Tuning a minibinder against a dinitrogenase iron-molybdenum cofactor biosynthesis protein

The target is a bacterial dinitrogenase iron-molybdenum cofactor biosynthesis domain-containing protein.

Target sequence: MLICLPLEGEKINSLLSVRFEEAKYFLLIDNETKELEIVENLASCDEAVYLATTKRPKVIITGNLLPASFDFLKASGVKIISGVFGQSGKEALENYKKGKLKPIETHQTTVKGKLL

Starting binder: SEEEELEEEAAIISENMTTAELERIKRRNYRRYLRSRGGKYAKEYVAIFMRVLDILEKKEEEAQ

Co-folded model of the target and the binder:
């Protein structure tokens, strides 16, 4: 199972990105084989989803996403675990394996009275 | 119209297209998705993107 981690550095122990679209790197790790691939995100923010989806991950574990990014990924069949902050990629992956992180089935909507 | 763009795009996609042609279609539909964000046909642009991606994967497997 291929897992995508947006990171601020090239290593699995690098900080997980606060915003998916602004990640410096995407780490792709096969949870079964432990094989790694690093993809540098050199393009603009709107290229992040294009790059990540092209790699066909089953799961993305990340901080925030823009609504358009969430909708694209969800429509493409990717499982999204968002709202993960203050963790390294390694910590996030370990917590995912322990069942401590919950996937989001719908993108977050504004609470009544809050405007975008 | 947006519906006409979708119909034209869906009609031309073929396993016989080159990788370069398929990559251009993939990028075009991603850009259309971004422009249409929240629009009536957003899911259809994603579906075309994924269809192209499936064809590209099949071609890579056959080349092995």
């Amino acid at each position: 199972m291929l897992i995508c981690l947006p990171l601020e550095g090239e290593k699995i122990n690098s900080l997980l990105s606060v915003r998916f679209e602004e990640a410096k790197y995407f780490l792709l790790i096969d949870n079964e084989t432990k094989e790694l691939e690093i993809v540098e995100n050199l393009a603009s923010c709107d290229e992040a989803v294009y790059l990540a989806t092209t790699k066909r991950p089953k799961v993305i574990i990340t901080g925030n996403l823009l609504p358009a990014s969430f909708d694209f990924l969800k429509a493409s069949g990717v499982k999204i675990i968002s709202g993960v902050f203050g963790q390294s990629g390694k910590e996030a992956l370990e917590n995912y394996k322990k069942g401590k992180l919950k996937p989001i089935e719908t993108h977050q909507t504004t609470v009544k009275g809050k405007l975008l | 119209s947006e519906e006409e763009e979708l119909e034209e795009e869906a009609a031309i996609i073929s396993e016989n297209m080159t990788t370069a042609e398929l990559e251009r279609i993939k990028r075009r539909n991603y850009r259309r998705y971004l422009r249409s964000r929240g629009g009536k046909y957003a899911k259809e642009y994603v579906a075309i993107f994924m269809r192209v991606l499936d064809i590209l994967e099949k071609k890579e497997e056959e080349a092995q």

All structures and effects here are computed, not measured, and come from comparing predicted interfaces.

The first mutant changes Y to I at position 33, in the binder's second helix. The tyrosine rests against target A68 and F72 and hydrogen bonds to their backbone. The mutation is predicted to weaken binding greatly, and the binder has no reliable placement. A short, branched isoleucine probably cannot cover the surface that a flat ring does.

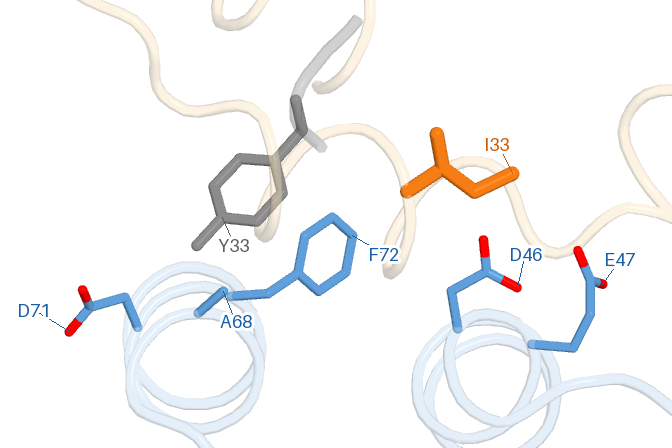
Y to I at position 33, laid onto the earlier pose near target A68, D71 and F72, with the old side chain gray, the new one orange and the target's residues blue. Throughout, dashed lines are the polar contacts of just the one model drawn; a bond that most other predictions lack is treated as absent in the text.

Next, the third helix takes F to Y at position 49 and L to A at position 53. The phenylalanine touches target Y50, T53 and F72, and the leucine lies against target T54 and R56. This mutant ranks lower. The new tyrosine hydrogen bonds to target T53, but the alanine no longer reaches target T54, and contacts shift along the second helix. Lost packing may outweigh the new bond, though either mutation could be responsible.

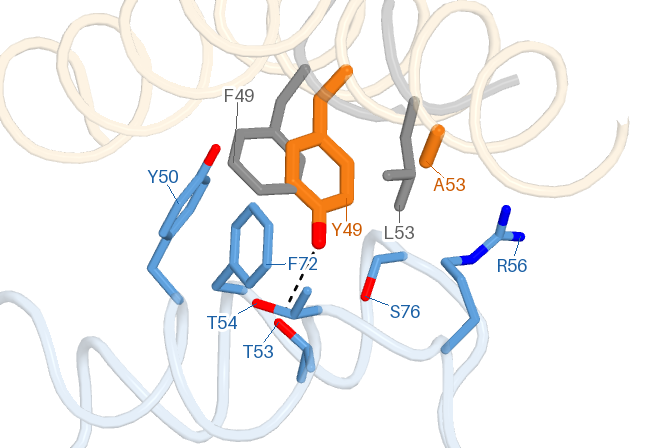
F to Y at position 49 and L to A at position 53, with target Y50, T53, T54, R56 and F72.

Another pair is Y to L at position 30 and M to F at position 50. In the second helix, Y30 touches target D46, V49, Y50 and F72 and hydrogen bonds to the D46 backbone. In the third, M50 meets target R56 and S76. Together the mutations are predicted to be very damaging, leaving the binding mode uncertain. Leucine may underfill its site, or the rigid phenylalanine may crowd its neighbors.

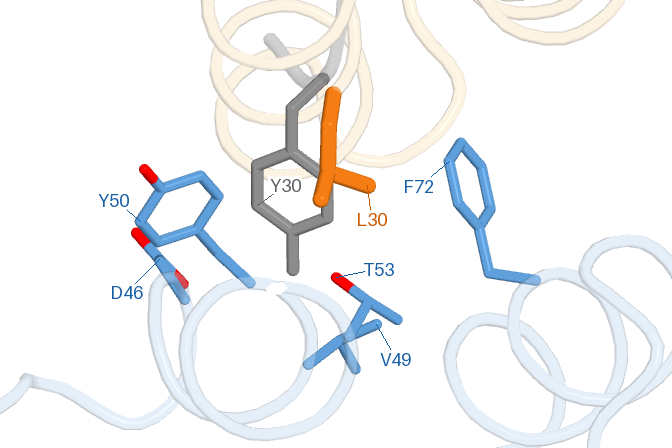
Y to L at position 30, with target D46, V49, Y50 and F72.

F to L at position 49 replaces only the ring that sits against target Y50, T53 and F72. The mutant ranks far lower, with no dependable model of the complex. Leucine is also hydrophobic, so the site probably needs the size and flat shape of a ring between the target's aromatics.

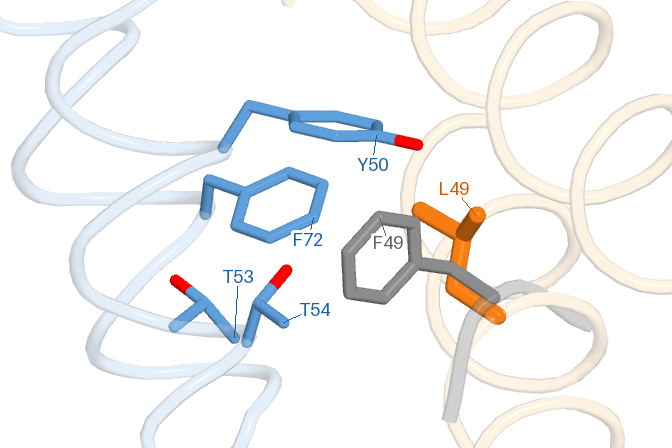
F to L at position 49, laid onto the earlier pose near target Y50, T53 and F72.

L to V at position 53 shortens the side chain touching target T54 and R56. Predicted binding weakens sharply, and the binder's position becomes unclear. Valine has less reach and branches next to the backbone, which suits a helix poorly. Both may matter.

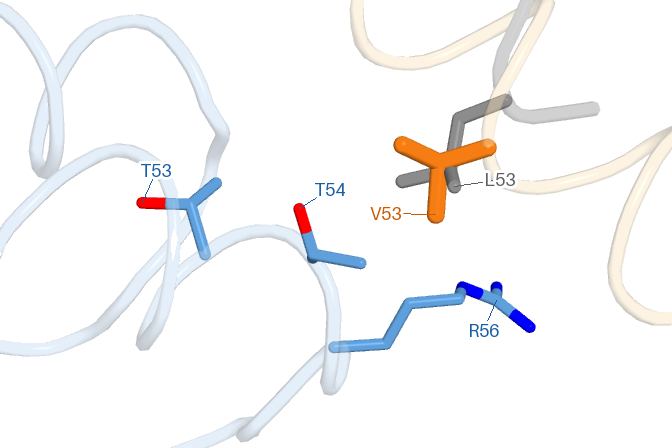
L to V at position 53, with target T53, T54 and R56.

The same leucine changes again with L to Y at position 53, alongside R to K at position 37, a loop residue that leans on target A68. The pair ranks far below the incumbent and yields no trustworthy arrangement. A stiff ring may fit badly beside target T54 and R56, but the loop mutation could also contribute.

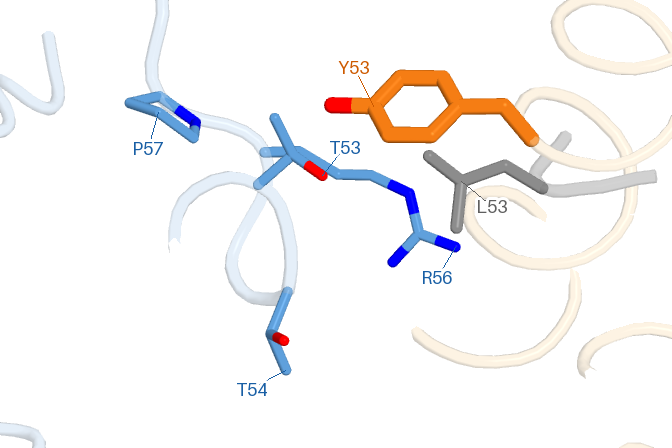
L to Y at position 53, with target T53, T54, R56 and P57.

R to L at position 27 comes with E to W at position 57. Binder R27, in the second helix, forms a salt bridge with target E47 and touches Y50. Binder E57, in the third, pairs with target R56. The combination is predicted to be severely damaging, and the docking is unresolved. Neither replacement can form a salt bridge, and tryptophan adds considerable bulk, but these effects cannot be separated.

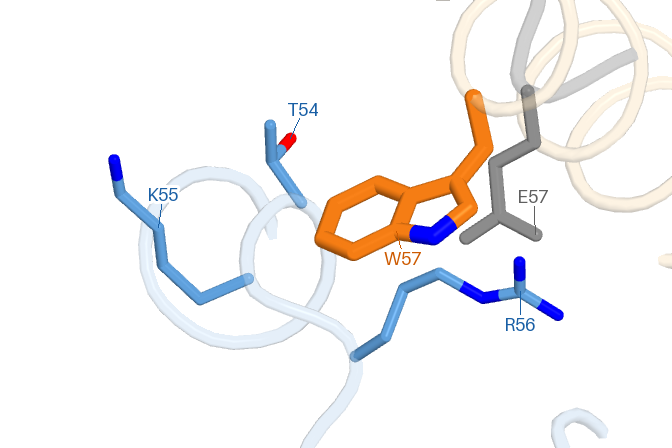
E to W at position 57, with target T54, K55 and R56.

E to K at position 61 reverses a charge near the end of the third helix, where the glutamate has no lasting contact with the target. The mutation is predicted to strengthen binding, and this mutant becomes the incumbent. The lysine makes no lasting contact either, while binder Y30 loses its packing against target D46 and binder M50 draws away from target R56. The contacts do not explain the gain.

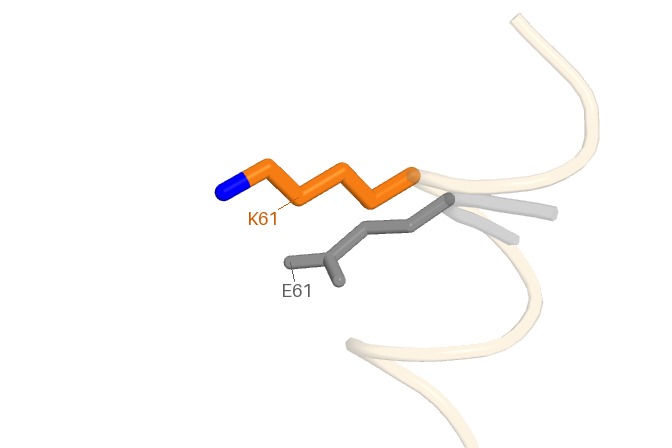
E to K at position 61, with no target residue close enough to draw.

One turn back along the helix, E to K at position 57 reverses the charge that pairs with target R56. This ranks far lower than the incumbent, with no clear placement on the target. A lysine here would face the arginine, so repulsion is a likely cause.

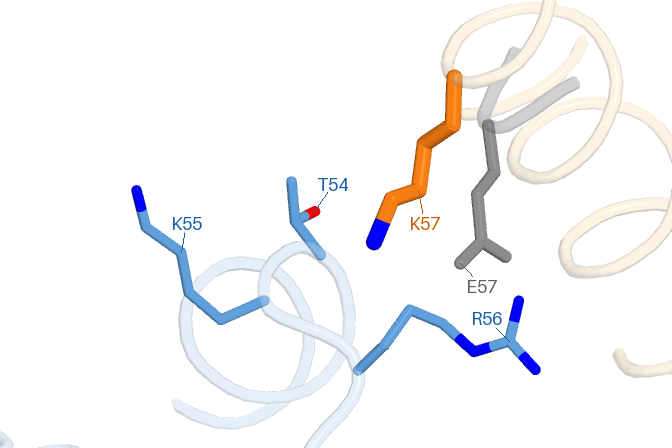
E to K at position 57, with target T54, K55 and R56.

Y to F at position 33 removes the hydroxyl from a tyrosine that touches target F72 and hydrogen bonds to the backbone of target A68 and F72. The change is predicted to be advantageous and is carried forward. The phenylalanine gives up the hydrogen bonding and settles against target D71 and F72. Taken with the isoleucine result, this suggests that the ring matters and the hydroxyl is dispensable.

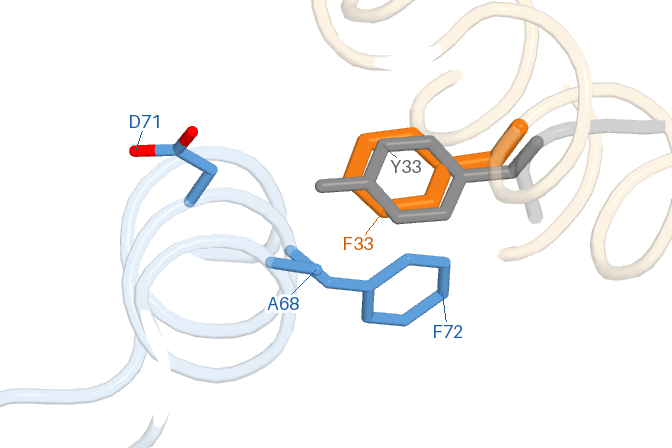
Y to F at position 33, with target A68, D71 and F72.

Y to F at position 30 arrives with E to D at position 44. The tyrosine touches target V49, Y50 and F72 and hydrogen bonds to the target's D46 backbone, while the glutamate, in the third helix, has no persistent partner on the target. The mutant ranks higher, so both mutations join the incumbent. F30 loses the hydrogen bond but keeps the other contacts, and both it and binder L34 now lie against target D46. Binder D44 stays out of contact. Snugger packing around the ring is a plausible reason, although neither mutation is tested alone.

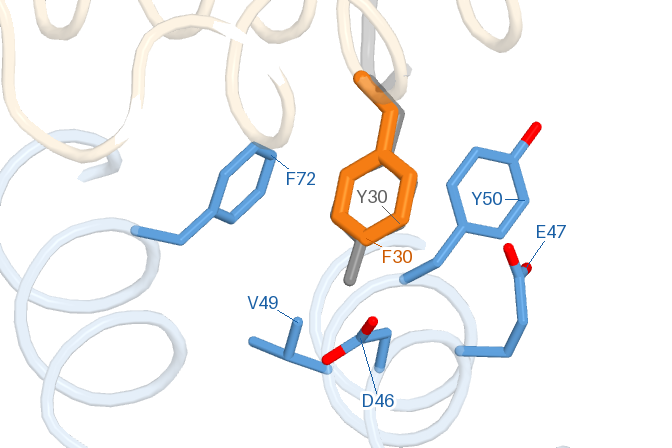
Y to F at position 30, with target D46, V49, Y50 and F72.

Two neighbors in the second helix change together, K to E at position 26 and R to F at position 27. Both original residues rest on target Y50, with the lysine hydrogen bonding to target T54 and the arginine pairing with target E47. The mutations are predicted to weaken binding. E26 now hydrogen bonds to target Y50, F27 lies against target E47 and Y50, and binder F30 shifts from target D46 toward E47. The new contacts probably do not make up for the lost salt bridge and the bond to target T54.

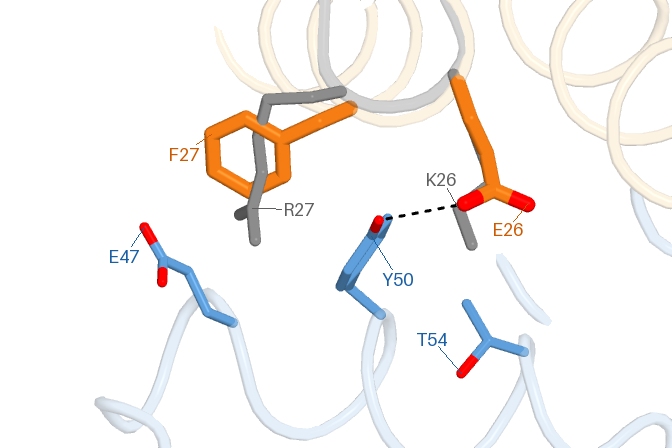
K to E at position 26 and R to F at position 27, with target E47, Y50 and T54.

E to N at position 57 puts a neutral side chain in place of the one paired with target R56. It is predicted to be tolerated, with little change, and the incumbent stays. The asparagine only grazes the arginine, while binder M50 regains contact with it. This salt bridge seems optional, which suggests that lysine's problem here is mainly its positive charge.

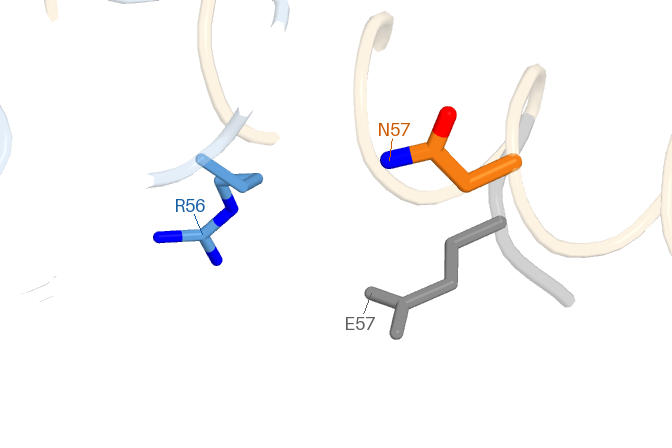
E to N at position 57, with target R56.

M to I at position 50 is combined with L to R at position 53. The methionine touches target S76, and the leucine touches target T54 and R56. The mutant ranks about level with the incumbent and is not kept. Both replacements preserve those contacts, and R53 adds a hydrogen bond to the backbone of target T53. Arginine's long, flexible stem may stand in for leucine, with the new bond offsetting its closeness to the positive target R56.

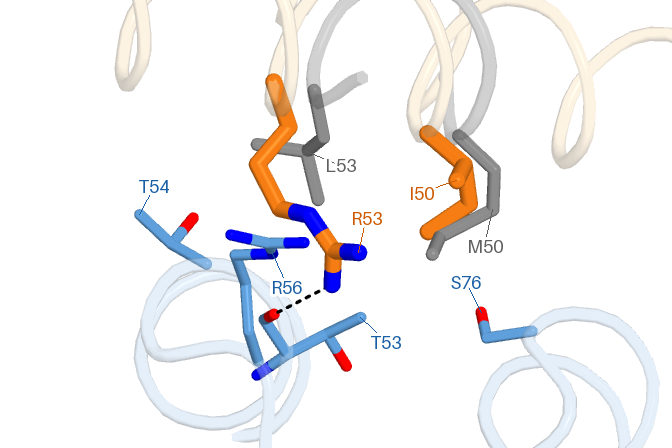
L to R at position 53 and M to I at position 50, with target T53, T54, R56 and S76.

E to D at position 57 shortens the acid that pairs with target R56. Predicted binding is essentially unchanged, so the incumbent remains. Aspartate still forms the salt bridge, suggesting that length is not critical here.

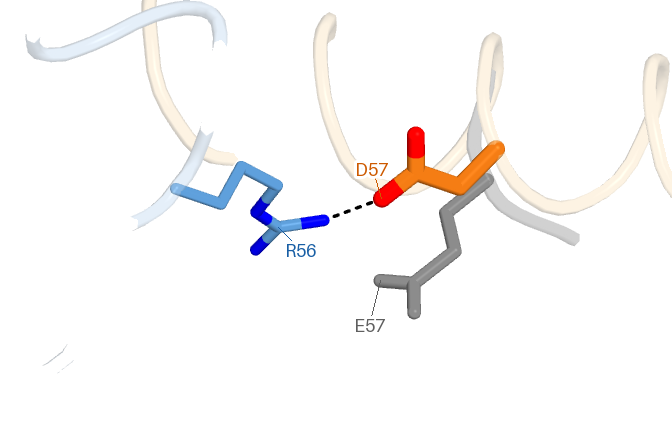
E to D at position 57, with target R56.

D to E at position 54 lengthens the other third-helix acid paired with target R56. This mutant ranks lower and is set aside. The glutamate makes only glancing contact with the arginine, probably because the extra carbon moves its charge out of position.

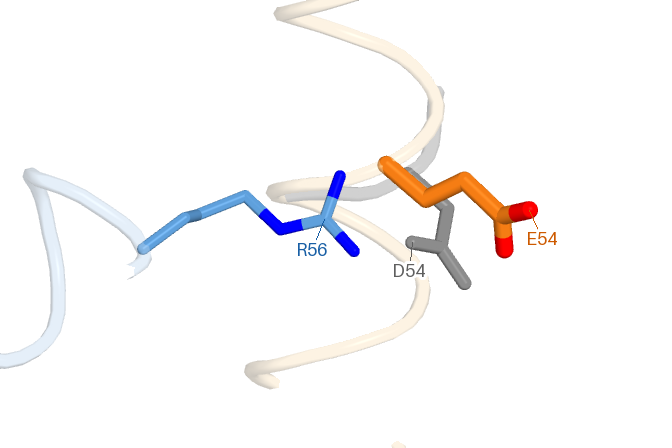
D to E at position 54, with target R56.

The best design overall carries Y to F at positions 30 and 33, E to D at position 44 and E to K at position 61. It ranks far higher than the start, and its interface is predicted with confidence.

Final binder: SEEEELEEEAAIISENMTTAELERIKRRNFRRFLRSRGGKYAKDYVAIFMRVLDILEKKEKEAQ

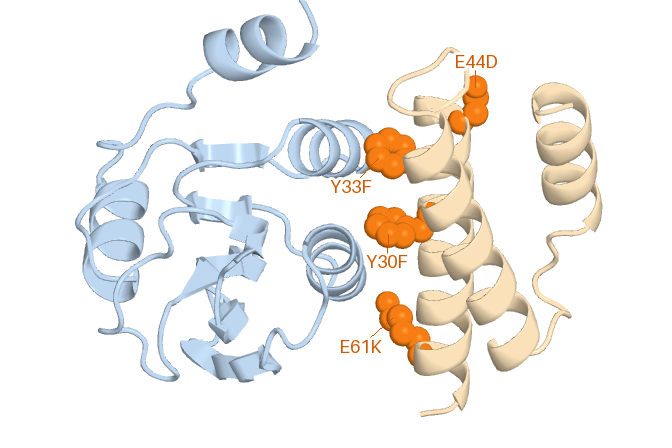
The final complex, with the target pale blue, the binder pale orange and the side chains that differ from the start as orange spheres.

The predictions favor an aromatic core, with phenylalanines at binder positions 30, 33 and 49 gathered around target F72, and those at 30 and 49 also meeting target Y50. Mutants with leucine or isoleucine in place of these rings rank far lower, and hydroxyls show no benefit. Around that core, binder L34 touches target D46, binder V46 covers target F72, A75 and S76, and methionine or isoleucine at position 50 meets target S76. Position 53 appears to need reach and flexibility, as leucine or arginine provides, with valine best avoided.

At the edges, the predictions favor keeping binder K26 and R27 facing target T54 and E47, though these are only changed alongside other residues. Opposite target R56, they favor aspartate over glutamate at position 54, and an acid or a small neutral polar residue at position 57, where lysine should be avoided. Lysine is favored at position 61, for reasons the interface does not reveal.